Our target is an ABC transporter domain-containing protein: MSIITLEAVGFQPYGTPILQEISFTVPKGAYLAISGPSGGGKSTLLKLIATLLTPTTGEINFQGKSQSAYPVTEYRRQVSYCFQQPQLFGETVEDNLRFPFEIRQEEFKLEKVRELLRQVDLPERFLDKSILELSGGERQRVALIRNLVFLPQVLLLDEVTVGLDEESKQIVQALIRQVHSQGVTILQVSHDEEDLRQAKGEIKIEGGRLVHESISGQ

Our starting binder is a nanobody of 119 residues: EVQLVESGGGVVQPGGSLRLSCAASGSSVKLYLMYWYRQAAGIERELIATIAYGGRARYVDSVKGRFTISRDNSENTMYLQMNSLRAEDTGLYYCAAVSIDDGLPSYYWGQGTLVTVSS

Predicted complex (target, then binder):
């Protein structure tokens, strides 16, 4: 049962190809590491799956339907992308955690947000805190739970533990494991060995091409 | 491209009222947060009020109870009702806004409208 399928996907916005002939399937509930040397196209691949970039050739399907056949907002609610260096907006943590509710015109669910804060070891009083007063690790945790206020079907993680101290990294890793245990499909780009060990399979990209594919759990 | 245009500034006596407007044009982009800033001569720009898409408003203490921010999302317009104006409210009033696309903010600024409170 596949949730994401890439069929001969290429990306060449300028003269030199960044990705060429990428084909693979992602089983629902998978946790795949996307590995390979820096500059090989890993983050580009995630951005194509997230609709942040558009393939120049080939096709990407979500739940058996072309990603281009979805309204962009509907697709991105289900296929969520987490940046390496997230940008918080507004003045406070609350502005960021209310955003998913407000843009959907849904009632703010305070207890849900409090539980997410607890899961990332942030005090509930943080809602009133200025985003200018947050550490890098705190910013990353706020941005991550912002993407999880409404649980997506696919979570795309682009180097989300880079630059975190060991304690913050372990907190984020634990949250990712918990999200996966709820059935969320995860694709993660990382150079961190603990991140890679959490994954149950691997897609290796080198020189813009798929060179190895292994889905754990056989 | 989003453009913000302020209007409604003018000269008013202490204790008077003014209503400022900020119209967004040139795009159908949803503006999540909208802001009023003010800047007195020789001083850095100060955030005075914020309003979210759903109408949730915040104010700095110096204007709380005297100013009211509101927005009309169907007209893509924000307002600032300023009552009980004081000399220290004199300054250039800027509208600002942020839109969010895929978790990435884009910020926009107006050119400002002048409010002078003098006897």
């Amino acid at each position: 049962m596949s949730i994401i399928t890439l069929e001969a996907v290429g990306f060449q916005p300028y003269g030199t190809p960044i990705l060429q002939e990428i084909s693979f399937t992602v089983p629902k509930g998978a946790y795949l590491a996307i590995s390979g040397p820096s500059g090989g196209g890993k983050s580009t691949l995630l951005k194509l799956i997230a609709t942040l970039l558009t393939p120049t050739t080939g096709e990407i399907n979500f739940q058996g339907k072309s990603q281009s056949a979805y309204p962009v907002t509907e697709y991105r609610r289900q296929v969520s992308y987490c940046f390496q260096q997230p940008q918080l907006f507004g003045e406070t943590v609350e502005d960021n955690l209310r955003f998913p509710f407000e843009i959907r015109q849904e009632e703010f669910k305070l207890e849900k947000v409090r539980e997410l804060l607890r899961q990332v070891d942030l005090p509930e009083r943080f809602l009133d805190k200025s985003i200018l007063e947050l550490s890098g690790g705190e910013r990353q945790r706020v941005a991550l739970i912002r993407n999880l206020v409404f649980l997506p079907q696919v979570l795309l993680l682009d180097e989300v533990t880079v630059g975190l101290d060991e304690e913050s990294k372990q907190i984020v890793q634990a949250l990712i494991r918990q999200v996966h245990s709820q059935g969320v499909t995860i694709l993660q780009v990382s150079h961190d060995e603990e991140d890679l060990r959490q994954a149950k399979g691997e897609i290796k990209i080198e020189g813009g091409r798929l060179v190895h594919e292994s889905i754990s759990g056989q | 491209e989003v453009q913000l245009v302020e209007s409604g500034g003018g000269v008013v006596q202490p204790g008077g009222s003014l209503r400022l407007s900020c119209a967004a044009s040139g795009s159908s982009v949803k503006l999540y947060l909208m802001y009023w800033y003010r800047q007195a001569a020789g001083i850095e720009r100060e955030l005075i009020a914020t309003i979210a898409y759903g109408g949730r408003a915040r104010y700095v203490d110096s204007v709380k109870g005297r100013f009211t921010i509101s927005r009309d999302n169907s007209e893509n317009t924000m307002y600032l009702q300023m009552n009980s104006l004081r000399a220290e409210d004199t300054g250039l009033y800027y509208c600002a806004a942020v839109s969010i696309d895929d978790g990435l903010p884009s910020y926009y600024w107006g050119q400002g409208t002048l409010v002078t409170v003098s006897s």

The site spans helices and loops of the target. It offers aromatic rings at F83, F89 and F99, acids at E91, D95 and E102, and a patch formed by L52 and R76. We number each chain sequentially, without an antibody scheme. Every structure and outcome here comes from a model, so take them as likely predictions that no experiment has checked. Each step makes one swap in the running best nanobody, and we keep only improvements.

We begin in CDR2 with G54S, which leaves predicted binding about the same. Glycine only grazes the target's E102, while serine rests against it and adds a hydrogen bond. That bond may do little more than replace one with water, and we keep glycine.

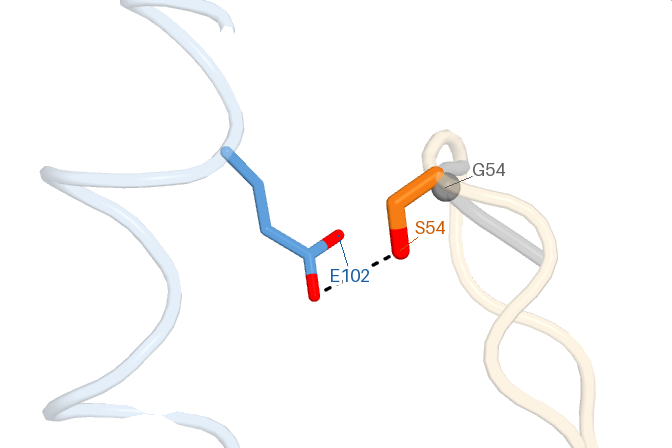
G54S beside target E102, with the old residue in gray, the new in orange and the target's in blue. Here and below, any dashes link polar atoms that lie close in one sampled model; the text follows the consensus of the predictions, so the two can differ.

Next door, Y53F also makes no real difference to predicted binding. Either ring just brushes the target's E102 and Q105, so the tyrosine hydroxyl seems to contribute little here. Tyrosine stays.

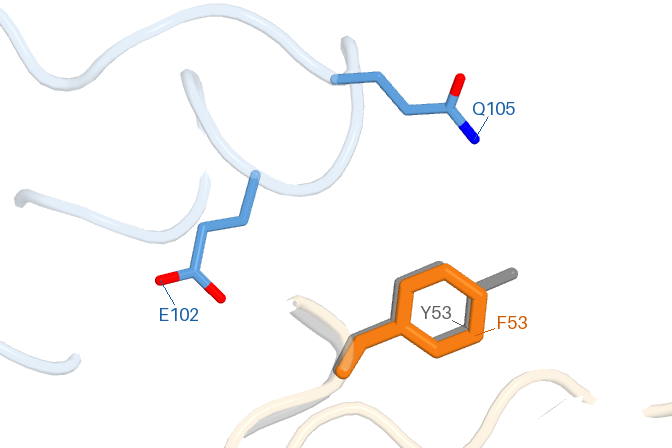
Y53F with target E102 and Q105.

In CDR1, L33I is predicted to weaken binding. Leucine lies against the target's D95, and with isoleucine the model cannot place the nanobody reliably. The two are the same size, but isoleucine branches closer to the backbone, which may spoil the fit.

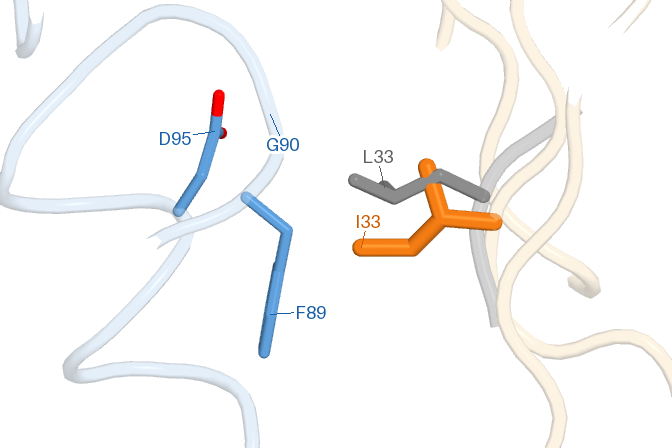
L33I with target F89, G90 and D95.

Y35W, in the same loop, also weakens predicted binding. Tyrosine leans on the target's E91, whereas the tryptophan variant has no dependable docking arrangement. Perhaps the double ring needs more room than it has.

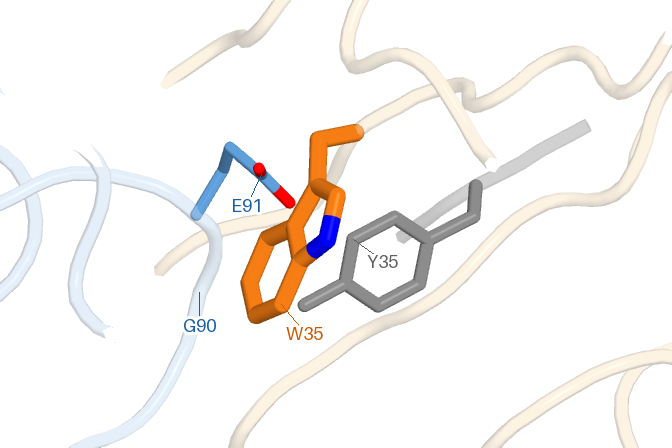
Y35W with target G90 and E91.

Now take D102M, in CDR3, which is predicted to strengthen binding greatly. Aspartate touches the target's L52 and R76 and forms a salt bridge with the arginine. Methionine gives up the bridge but keeps both neighbours, and its flexible, nonpolar chain probably suits the leucine and the arginine's carbon stem better. Elsewhere, the binder's Y53 settles against target I103 and Q105, while its Y35 leaves target E91. We carry M102 forward.

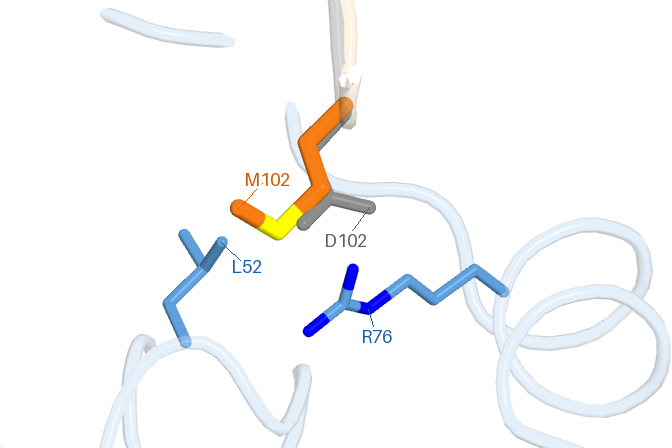
D102M with target L52 and R76.

At the same position, M102E is expected to weaken binding. Glutamate keeps contact with target L52 and R76 and restores the salt bridge, while the binder's Y53 loses target I103. Both acids trail methionine, which suggests that nonpolar contact is worth more here than pairing charges.

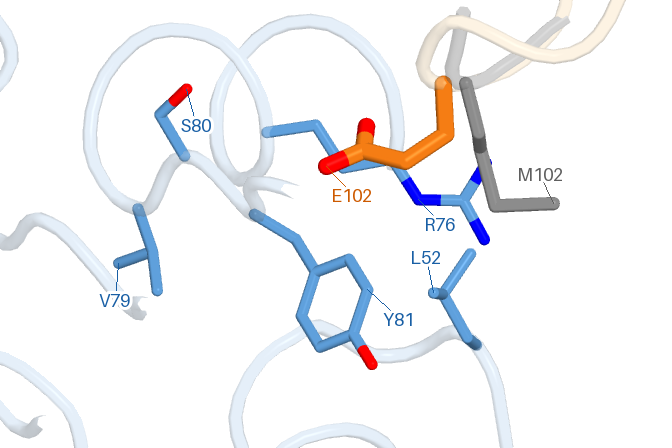
M102E with target L52, R76, V79, S80 and Y81.

Back in CDR1, Y32R sharply weakens predicted binding. Tyrosine sits against the target's F89, F99 and E102, and hydrogen bonds to E102 and to the backbone of D95 and F99. With arginine, the model finds no convincing complex. A flexible, charged chain is probably a poor substitute for a ring beside those phenylalanines.

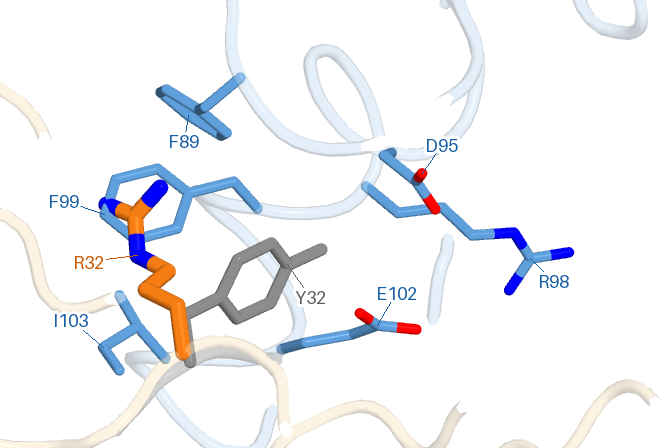
Y32R laid onto the earlier design's pose, with target F89, D95, R98, F99, E102 and I103.

For I100Q, in CDR3, the prediction is much weaker binding. Isoleucine meets the same target rings, F89 and F99, and with glutamine the nanobody's placement becomes uncertain. A polar amide would presumably shed water there without finding a hydrogen bond partner.

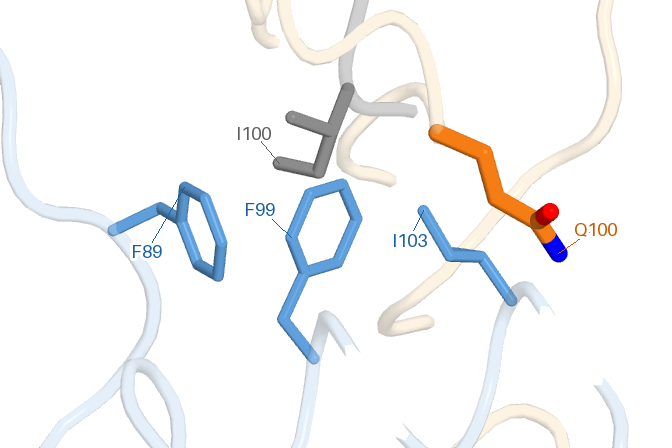
I100Q with target F89, F99 and I103.

We return to CDR2 for Y53W, which is predicted to weaken binding. In the running best, tyrosine rests on the target's I103 and Q105. Tryptophan only skims target E102 and Q105, so its extra bulk apparently keeps it from seating as well.

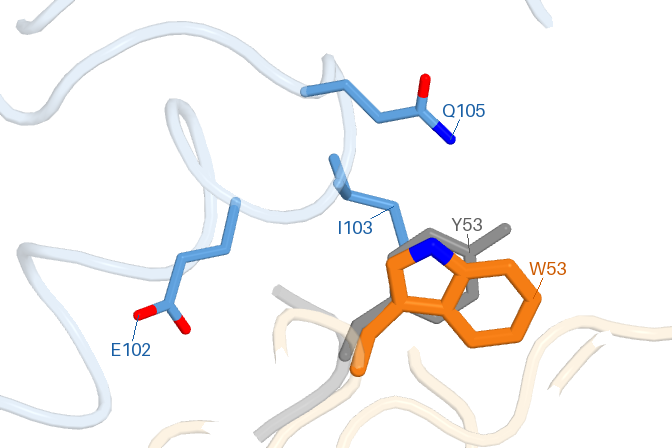
Y53W with target E102, I103 and Q105.

With Y32H in CDR1, predicted binding weakens severely, and the model cannot settle on a complex. Histidine is aromatic, but smaller and more polar than tyrosine. It probably cannot both cover the target's F89 and F99 and reach the backbone that tyrosine bonds to.

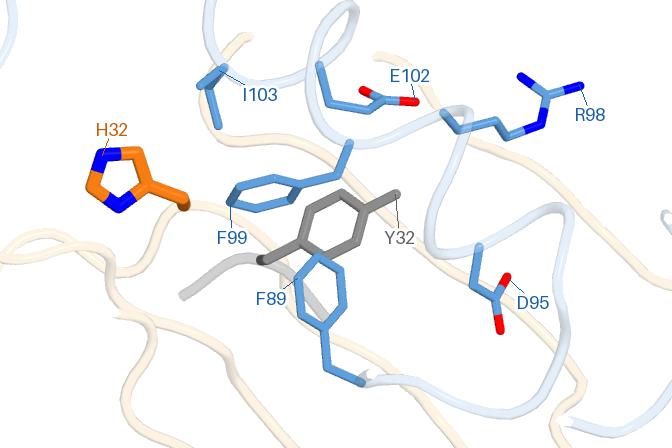
Y32H with target F89, D95, R98, F99, E102 and I103.

What about I100L, in CDR3? It is predicted to weaken binding greatly. Leucine is just as greasy as isoleucine, yet it yields no trustworthy placement. We have no new contacts to inspect, but can infer that the target's F89 and F99 call for a particular shape as well as a nonpolar surface.

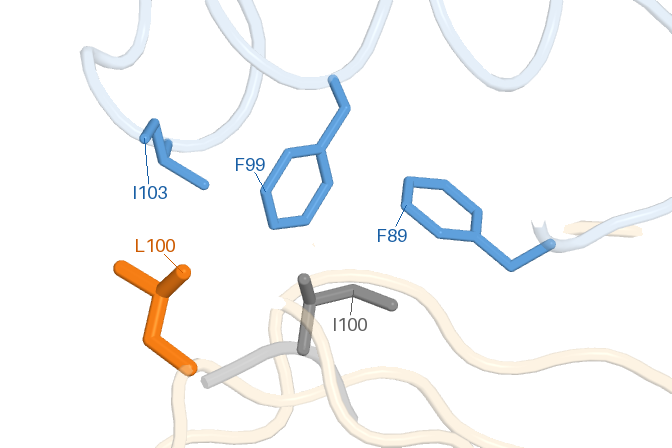
I100L with target F89, F99 and I103.

Y53N, in CDR2, makes modelled binding far weaker. Asparagine loses tyrosine's hold on target I103 and Q105 and scarcely reaches target E102. The losses spread: the binder's K30 leaves target I103, and salt bridges break between binder R56 and target D95, and between binder D101 and target R76. A short polar residue here may let the whole nanobody shift.

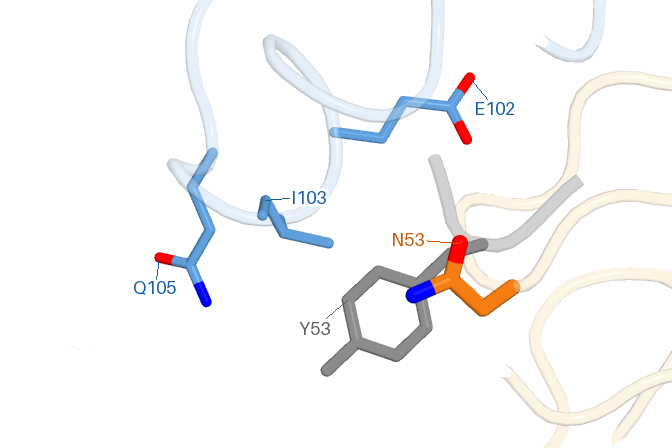
Y53N with target E102, I103 and Q105.

At the same position, Y53I is predicted to strengthen binding. Isoleucine trades tyrosine's contacts with target I103 and Q105 for a close fit against target E102. That residue is an acid, but its carbon stem can support nonpolar packing. A compact hydrophobic side chain seems to suit this spot better than a ring or an amide, and I53 joins the running best.

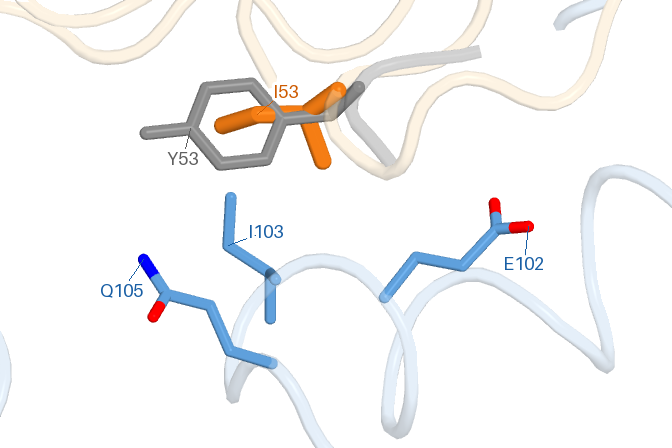
Y53I with target E102, I103 and Q105.

In CDR1, K30I strengthens predicted binding too. Lysine lies along the target's I103, while isoleucine hardly touches it, so the contacts do not explain the gain. We carry I30 forward with I53 and M102.

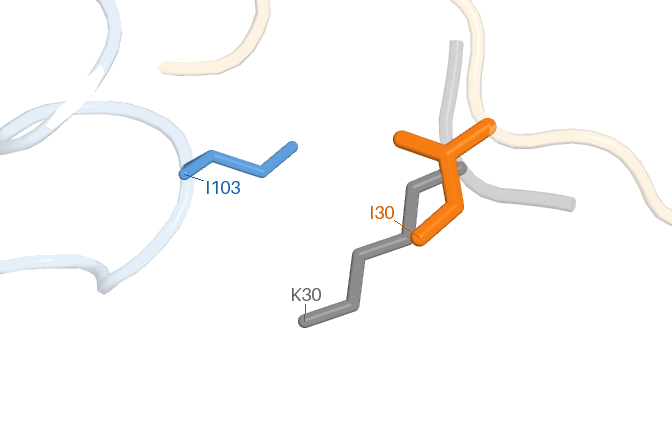
K30I with target I103.

Further along that loop, L33M is expected to weaken binding. Leucine presses on the target's D95, but methionine finds no lasting partner. The binder's T50 also loses a hydrogen bond to target E91, although its M102 picks up target A50. Together with L33I, this step suggests that leucine's shape matters here.

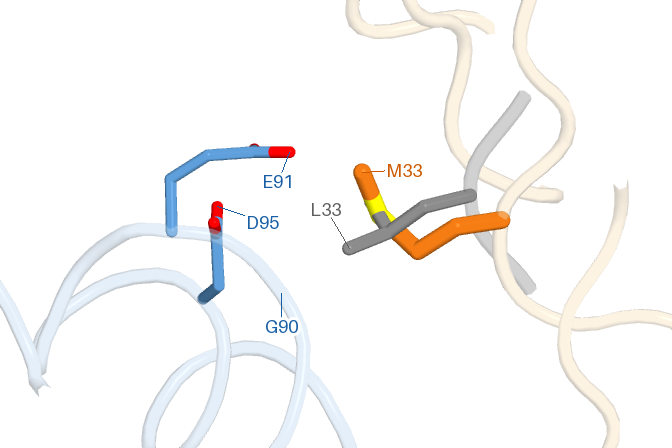
L33M with target G90, E91 and D95.

Over in CDR3, L104F weakens predicted binding. Leucine touches the target's F83, and phenylalanine keeps that contact while adding target Q87. However, the hydrogen bond from binder T50 to target E91 disappears. The larger ring may gain its local contact at the expense of the fit elsewhere.

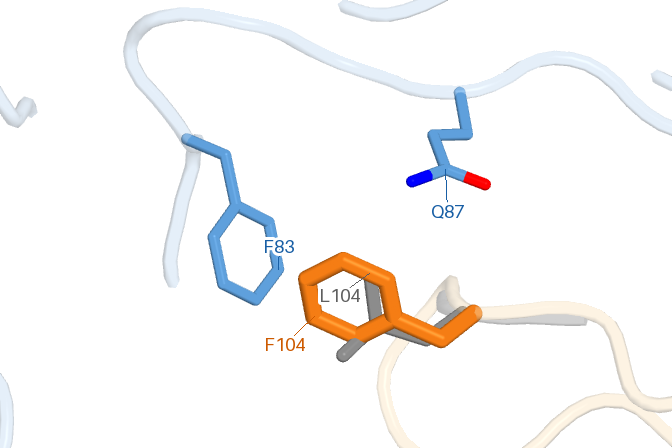
L104F with target F83 and Q87.

One residue along, P105L is predicted to weaken binding by a wide margin. Proline nestles against the target's Q87 and F89, and with leucine the model is unsure where the nanobody sits. Proline restricts the backbone, so it may hold CDR3 in shape as well as touch the target.

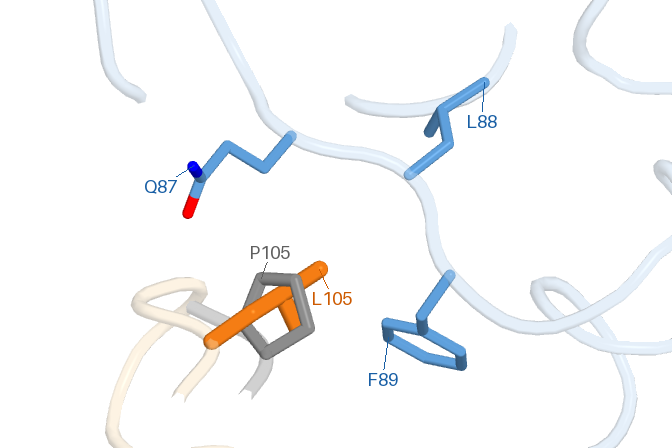
P105L with target Q87, L88 and F89.

For Y32V, in CDR1, predicted binding is much weaker. Valine still touches the target's F89 and F99, but loses target E102 and all of tyrosine's hydrogen bonds. The binder's L33 and V98 gain contact with target F89 without making up the difference. Nonpolar contact alone appears insufficient at this position.

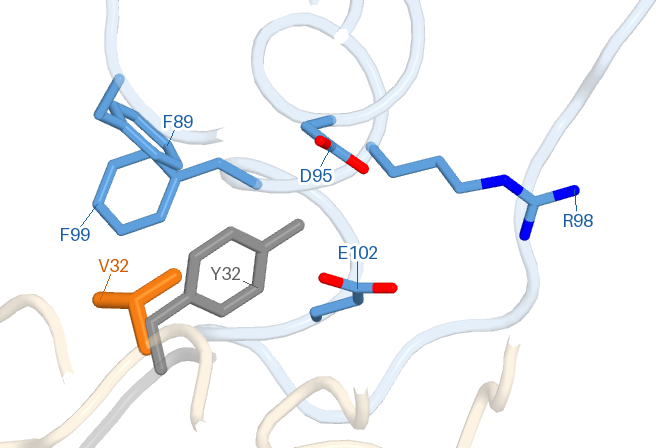
Y32V with target F89, D95, R98, F99 and E102.

That leaves K30I, Y53I and D102M in our best design, which is predicted to bind far more strongly than the start.

Here is its sequence: EVQLVESGGGVVQPGGSLRLSCAASGSSVILYLMYWYRQAAGIERELIATIAIGGRARYVDSVKGRFTISRDNSENTMYLQMNSLRAEDTGLYYCAAVSIDMGLPSYYWGQGTLVTVSS

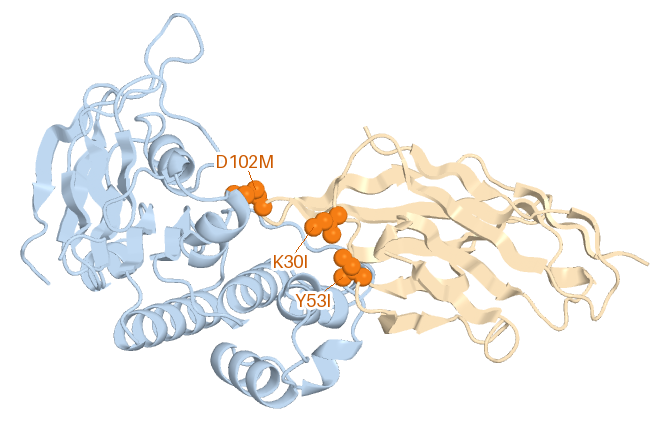
The whole final complex, with the target in pale blue, the binder in pale orange and the side chains changed by K30I, Y53I and D102M as orange spheres.

So what does this target want from a binder? The predictions favor a core in which the binder's Y32 and I100 cover target F89 and F99, with tyrosine supplying both a ring and hydrogen bonds, and isoleucine a specific nonpolar shape. Around that core, they favor the binder's P105 against target Q87 and F89, its L33 against target D95, and its L104 against target F83. They also prefer aliphatic side chains elsewhere on the binder: methionine at 102, facing target L52 and R76, and isoleucine at 53 and 30.

Polar contacts complete the modelled interface. The binder's R56 pairs with target D95 and E102, its R58 with target E91 and D95, and its D101 with target R76, while its T50 hydrogen bonds to target E91. No step tests those binder residues directly.

The predictions argue against acids at binder position 102, polar amides at 53 and 100, and bulkier rings at 35, 53 and 104. They discourage replacing the binder's Y32 or P105, and even swaps of similar size at its L33 and I100. On this surface, they favor a well-fitted side chain over one that simply adds a contact.